Client: What surface does my nanobody cover on FlgN, from an unclassified Proteiniborus?

The target sequence: MVENIIIEMIELTEKKLESLDVILNLKSKQKEVIDQENMDDLSTIIDSIQEQINIIDKIDSLYILKLNELKSSTGMESIAQLNNEMYPKSRVLQDKLSKTNSKLQLIKALDDENNHLINEKFQETKDMLKNLRQGKKMAKGYFTEYNGTMFIDERN

The starting nanobody: EVQLVESGGGLVQPGGSLRLSCAASGVTSFSYGMGWFRQAPGKGREFVATHRVFLGRGRTNYADSVKGRFTISRDNAGNSVYLQMNSLRAEDTAVYYCLFEEGLDNYYFALQVYWGQGTQVTVSS

Computed backbone of the complex, before any changes:
Amino acid sequence: MVENIIIEMIELTEKKLESLDVILNLKSKQKEVIDQENMDDLSTIIDSIQEQINIIDKIDSLYILKLNELKSSTGMESIAQLNNEMYPKSRVLQDKLSKTNSKLQLIKALDDENNHLINEKFQETKDMLKNLRQGKKMAKGYFTEYNGTMFIDERN
Amino acid sequence: EVQLVESGGGLVQPGGSLRLSCAASGVTSFSYGMGWFRQAPGKGREFVATHRVFLGRGRTNYADSVKGRFTISRDNAGNSVYLQMNSLRAEDTAVYYCLFEEGLDNYYFALQVYWGQGTQVTVSS
Repeated sequence: MVENIIIEMIELTEKKLESLDVILNLKSKQKEVIDQENMDDLSTIIDSIQEQINIIDKIDSLYILKLNELKSSTGMESIAQLNNEMYPKSRVLQDKLSKTNSKLQLIKALDDENNHLINEKFQETKDMLKNLRQGKKMAKGYFTEYNGTMFIDERN
Repeated sequence: EVQLVESGGGLVQPGGSLRLSCAASGVTSFSYGMGWFRQAPGKGREFVATHRVFLGRGRTNYADSVKGRFTISRDNAGNSVYLQMNSLRAEDTAVYYCLFEEGLDNYYFALQVYWGQGTQVTVSS
């Protein structure tokens, strides 16, 4: 039944929202760890984020199968086109998908902010090394790792 | 609108190899993911492999039944996806569908996906 398909999609979206909440909290903690220049904690946070992304990948693959079933059963082209009076649970699904989008925007904003902070720390290290060209000792060593992970290279 | 053109299907003996290709055109937004699903006669459509981008990092995922035998890849522009299928078995016989997941700024936007028309893969002696 169509309503059961929608209920299953709601459950998958709820699980995705839980993983996105974990990622959001980890991105907030990542900011603190970058400020503290704690490389061990930074590596742990990166691994934990990756674990949540793996969970999301599995959820998305199941969700796509349910979305295909829903399309076959209703003839709709998108979730936004579902008649909320005919399928009352579709409003719940639409609301949770909207929350997904909002949460992703927050994660993106934190990711951009953290990347900016890493670049500032890198620039401070470069300035410190420039000053040390006159015979001073090497400063702290956290560098360009996140610039390389901004994934311009994935498109090339 | 996004349009998908699949190729590379055909008839092959058990143990053989095929390479599927899928090109997306009409793309006006970022591709969150591309991948392959398949549907055998009398069965539901099932997951095969995906390549997704999240927070600027690419990721691959495989169904257990194909892990180690199939390899998904994408071109540098991210608008074409490939499936290298090795050590093919009779149970791999299916119509293989290309999937395109529309994204916004490297983030998943699960409300919109596009399917190709499918390409037949037949593994038979």

Consultant: It covers a largely helical face. Its framework and CDR3 meet a hydrophobic patch at target Ile64, Leu65 and Leu67, while CDR1 and CDR2 hydrogen-bond around target Asp57, Asp60 and Ser61. CDR2 and CDR3 also reach the target helix carrying Leu104 and Lys108. Numbering is sequential along each chain. All structures and binding changes here are computed predictions, not measurements.

Client: What does Tyr107Gly do in CDR3?

Consultant: Predicted binding is about the same, so the starting design stays. The tyrosine lies against target Leu104 and Lys108 and hydrogen-bonds to the latter's backbone. Glycine makes no lasting contact, but binder Asn106 and Tyr108 take over the packing, which may compensate.

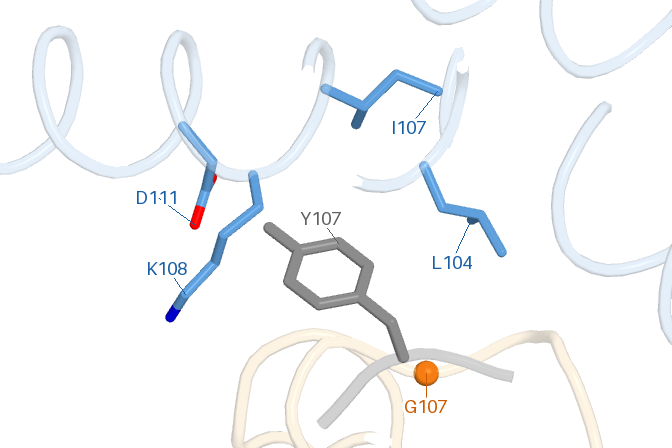
Tyr107Gly near target Leu104 and Lys108, with the old side chain gray, the new one orange and target residues blue. Here and below, any dashes link polar atoms that lie close in one sampled model; the description keeps to bonds found in a majority of the models.

Client: And Leu55Met, in CDR2?

Consultant: This mutant has weaker predicted binding and is dropped. Methionine keeps leucine's contacts with target Ile107 and Asp111 and adds Lys27, but the nanobody shifts and its Tyr107 loses its packing. The longer, flexible chain may fit less neatly.

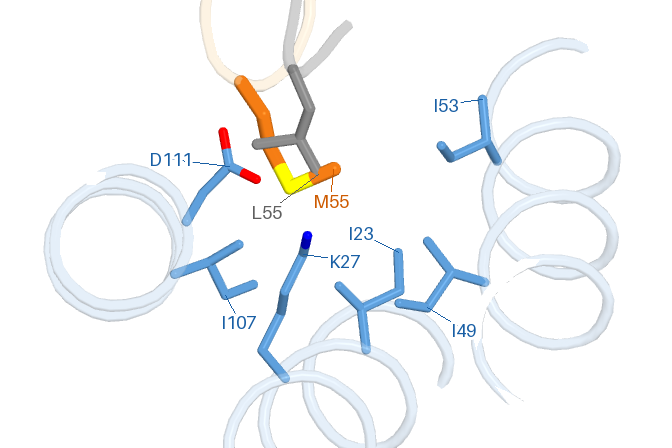
Leu55Met with target Lys27, Ile107 and Asp111.

Client: How about Tyr107Thr?

Consultant: Predicted binding hardly moves, and tyrosine stays. Like glycine, threonine gives up the contacts with target Leu104 and Lys108, suggesting the ring is dispensable in this pose.

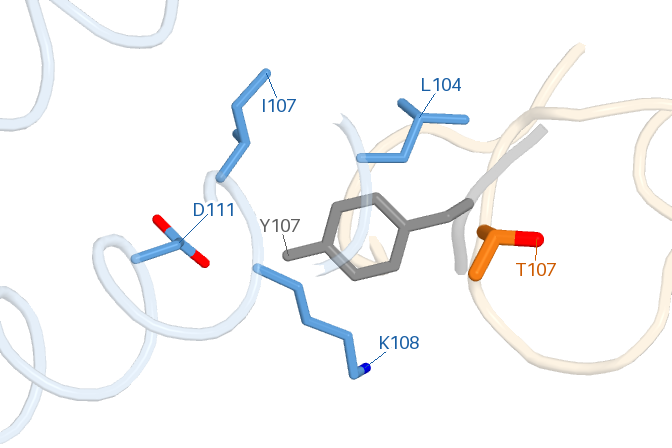
Tyr107Thr with target Leu104 and Lys108.

Client: What comes of Ala110Val in CDR3?

Consultant: Weaker predicted binding, so alanine remains. Both side chains only graze target Tyr63, which explains little. The cost may lie elsewhere, as binder Arg59 loses hydrogen bonds to target Gln50 and Asn54, though Tyr107Gly tolerates that same loss.

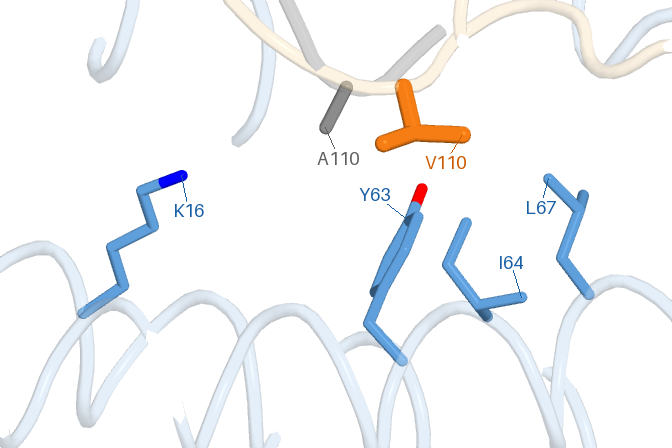
Ala110Val with target Tyr63, Ile64 and Leu67.

Client: What if Arg57Ile removes a charge from CDR2?

Consultant: Predicted binding is essentially unchanged, and the substitution is not kept. Arginine only brushes target Gln50, and isoleucine brushes Gln50 and Ile53, so neither seems to contribute much here.

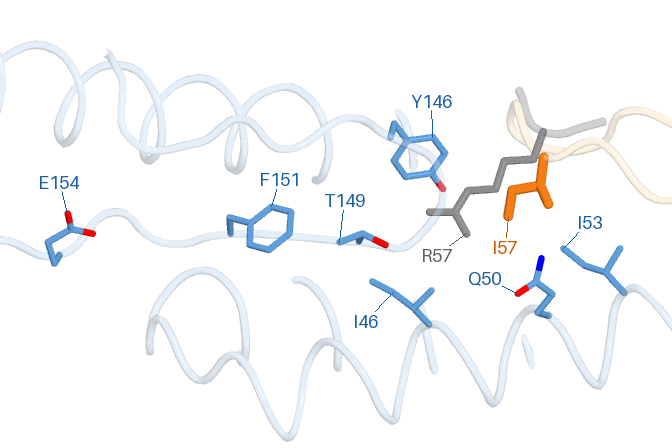
Arg57Ile with target Gln50 and Ile53.

Client: And if Leu111Asp adds a charge to CDR3?

Consultant: Predicted binding is stronger, making this the best design so far. Leucine has no stable partner, whereas aspartate settles against target Leu67, Ser78 and Ile79. It hydrogen-bonds to the backbone of target Ile79, and its own backbone bonds to target Lys71. Loops often expose backbone NH groups, which probably makes this one a good home for a carboxylate.

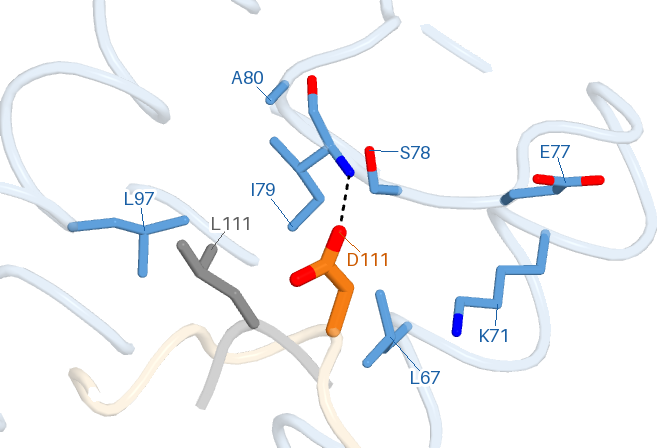
Leu111Asp with target Leu67, Lys71, Ser78 and Ile79.

Client: With that carried forward, what does Asp105Glu do in CDR3?

Consultant: It makes predicted binding weaker and is set aside. Aspartate lightly touches target Lys108, while glutamate holds no contact and the nanobody repositions. The charge is the same, so the extra length is the likely cause.

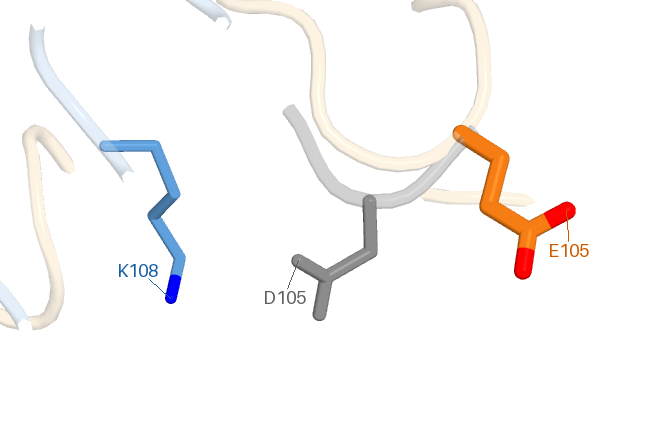
Asp105Glu with target Lys108.

Client: What about Phe109Tyr in the same loop?

Consultant: There is no real change in predicted binding, so phenylalanine stays. It has no persistent contact in this design, and tyrosine only skims target Lys16, Asp60, Tyr63 and Asn101. The added hydroxyl apparently finds no firm partner.

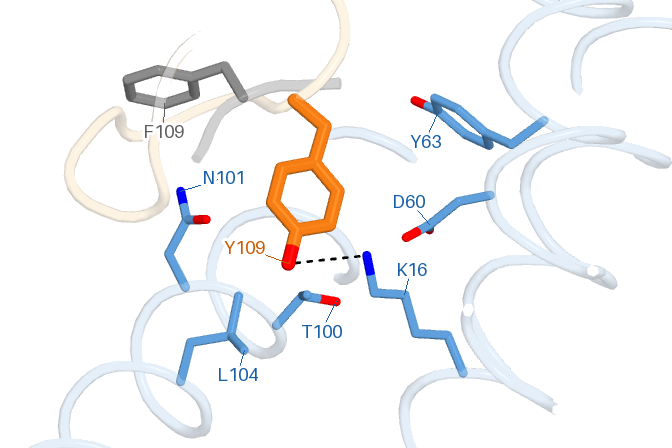
Phe109Tyr with target Lys16, Asp60, Tyr63 and Asn101.

Client: And Ala110Ser next door?

Consultant: Predicted binding stays level, and alanine is retained. Serine exchanges alanine's contact with target Leu97 for packing and a hydrogen bond with target Tyr63, seemingly an even trade.

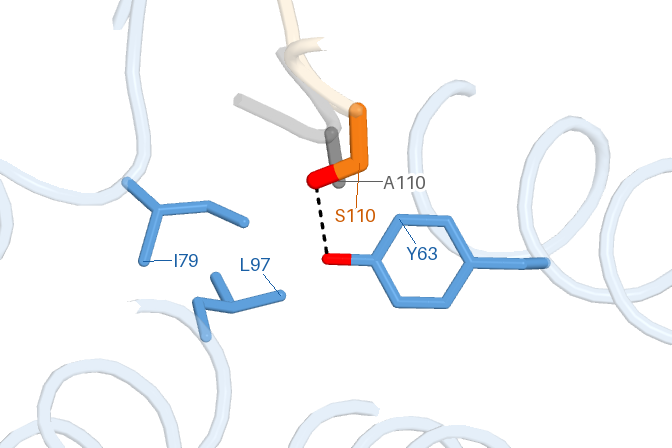
Ala110Ser with target Tyr63 and Leu97.

Client: Back in CDR2, how does Leu55Val fare?

Consultant: Predicted binding is far weaker, so leucine stays. Leucine spans target Ile107, Lys108 and Asp111, but the shorter valine reaches only Lys108, and the pose moves. Taken with the methionine mutant, this suggests the site needs both leucine's reach and its shape.

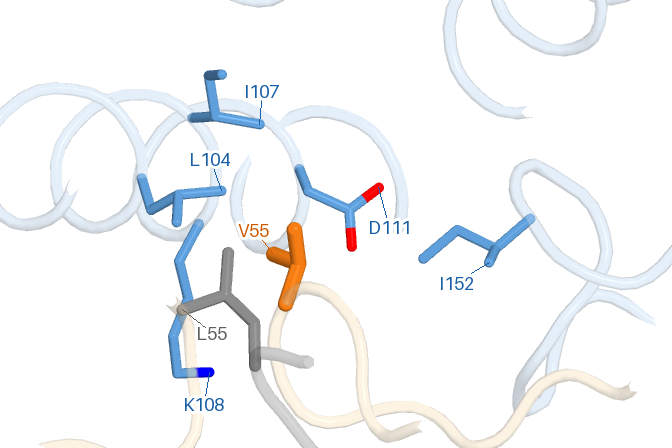
Leu55Val with target Ile107, Lys108 and Asp111, the old binder overlaid on the new pose.

Client: What happens with Tyr108Met in CDR3?

Consultant: The mutant is predicted to bind about as well, and is not adopted. Tyrosine makes glancing contacts with target Lys16, Asp60, Asn101 and Leu104, and methionine keeps only the last. The pose shifts, but there seems to be little to lose.

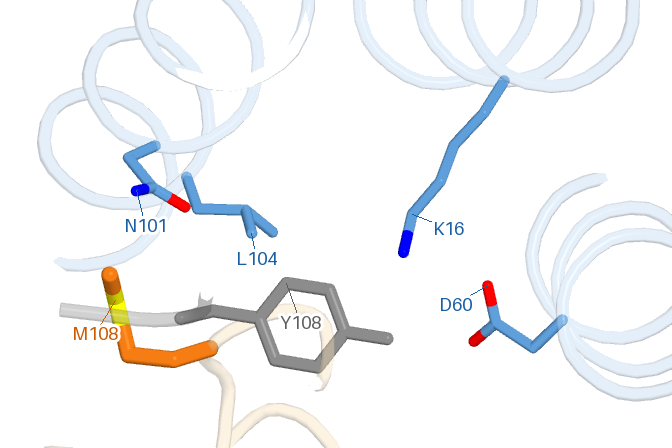
Tyr108Met with target Lys16, Asp60, Asn101 and Leu104.

Client: And Gly56Leu in CDR2?

Consultant: Predicted binding comes out weaker, and glycine remains. Neither residue has a consistent target contact, so contacts do not explain it. Possibly the loop needs glycine's backbone freedom.

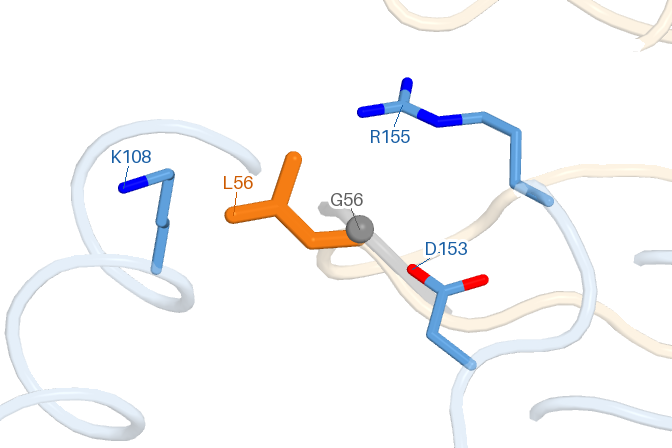
Gly56Leu with target Lys108, Asp153 and Arg155, the old binder overlaid on the new pose.

Client: What does Tyr32Phe do in CDR1?

Consultant: It gives weaker predicted binding, so tyrosine is kept. The ring rests against target Asp60, but the hydrogen bond to it is gone and the nanobody shifts. That carboxylate probably favors a hydroxyl donor over a bare ring.

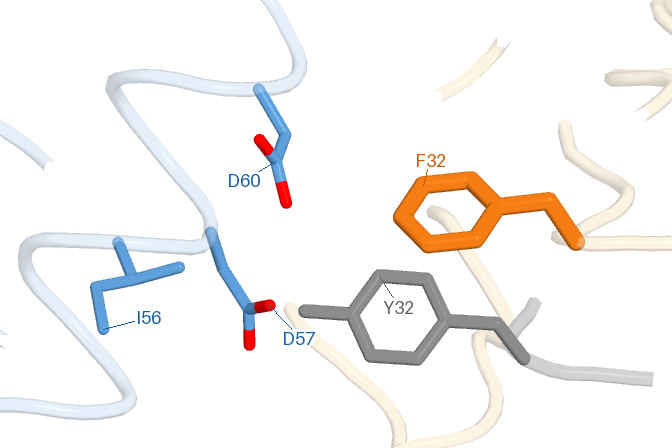
Tyr32Phe with target Ile56, Asp57 and Asp60.

Client: How about Ala110Ile in CDR3?

Consultant: Predicted binding is far stronger, and this becomes the best design so far. Where alanine touches target Leu97, isoleucine lies against target Asp60, Ile64 and Leu67. The pose adjusts, with binder Tyr32 gaining a hydrogen bond to target Lys16 and binder Phe37 regaining target Ile64. The larger hydrophobic side chain plausibly fills space that alanine, serine and valine cannot. The valine mutant lacks Leu111Asp, however, so that comparison involves more than size.

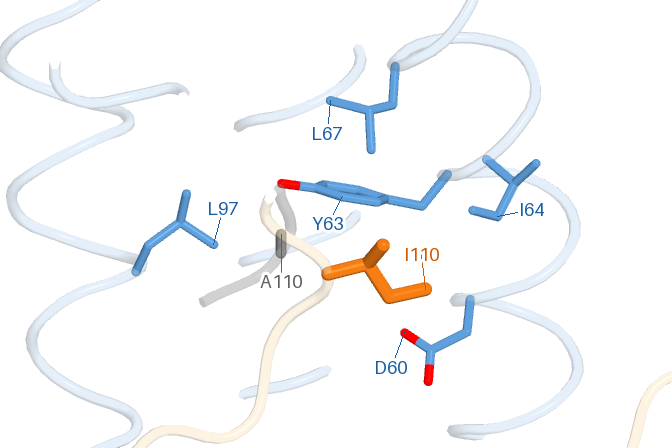
Ala110Ile with target Asp60, Ile64, Leu67 and Leu97.

Client: On that design, what does Tyr107Ser do?

Consultant: Predicted binding is weaker, so tyrosine stays. Its ring now sits against target Ser98 and Asn101, while serine merely grazes Asn101 and Leu104. Small residues are tolerated here in the starting design, so the ring's value probably depends on the pose.

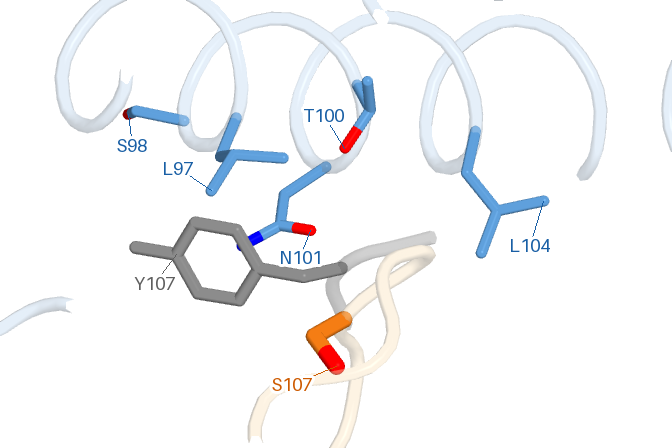
Tyr107Ser with target Ser98, Asn101 and Leu104.

Client: Which design is best overall?

Consultant: Leu111Asp + Ala110Ile, with far stronger predicted binding than the start and a confidently modelled interface.

Its sequence: EVQLVESGGGLVQPGGSLRLSCAASGVTSFSYGMGWFRQAPGKGREFVATHRVFLGRGRTNYADSVKGRFTISRDNAGNSVYLQMNSLRAEDTAVYYCLFEEGLDNYYFIDQVYWGQGTQVTVSS

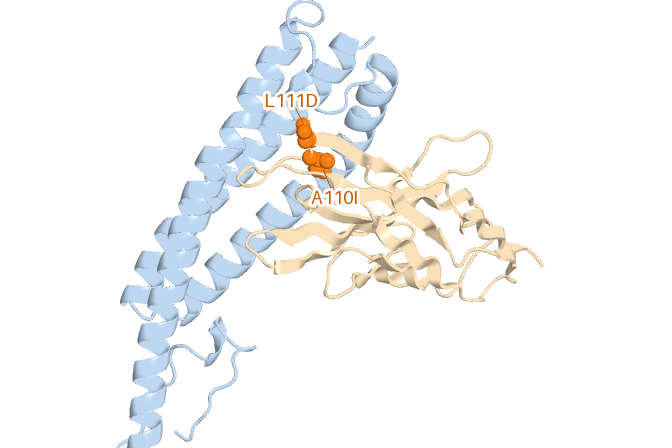
The final complex, with the target pale blue, the binder pale orange and the Leu111Asp + Ala110Ile side chains as orange spheres.

Client: So what does this target want from a binder?

Consultant: The predictions favor hydrophobic cover for the patch around target Ile64 and Leu67, supplied by binder Ile110 alongside Phe37, Leu99, Val113 and Trp115. Beside it, they favor a short hydrogen-bond acceptor, aspartate, at binder position 111, facing the target loop at Ser78 and Ile79. They also favor a hydroxyl-bearing ring at binder position 32, for target Asp60 and Lys16, and leucine at binder position 55, against target Ile107, Lys108 and Asp111. Binder Arg52 and Arg59 add a hydrogen bond and a salt bridge at target Asp57, though no mutant tests them.

In the binder, the predictions argue against swapping Leu55 for valine or methionine, putting leucine in place of Gly56, lengthening Asp105, or removing the hydroxyl of Tyr32. In the final pose they also favor keeping the ring of binder Tyr107, so a position that looks dispensable deserves another look once the nanobody shifts.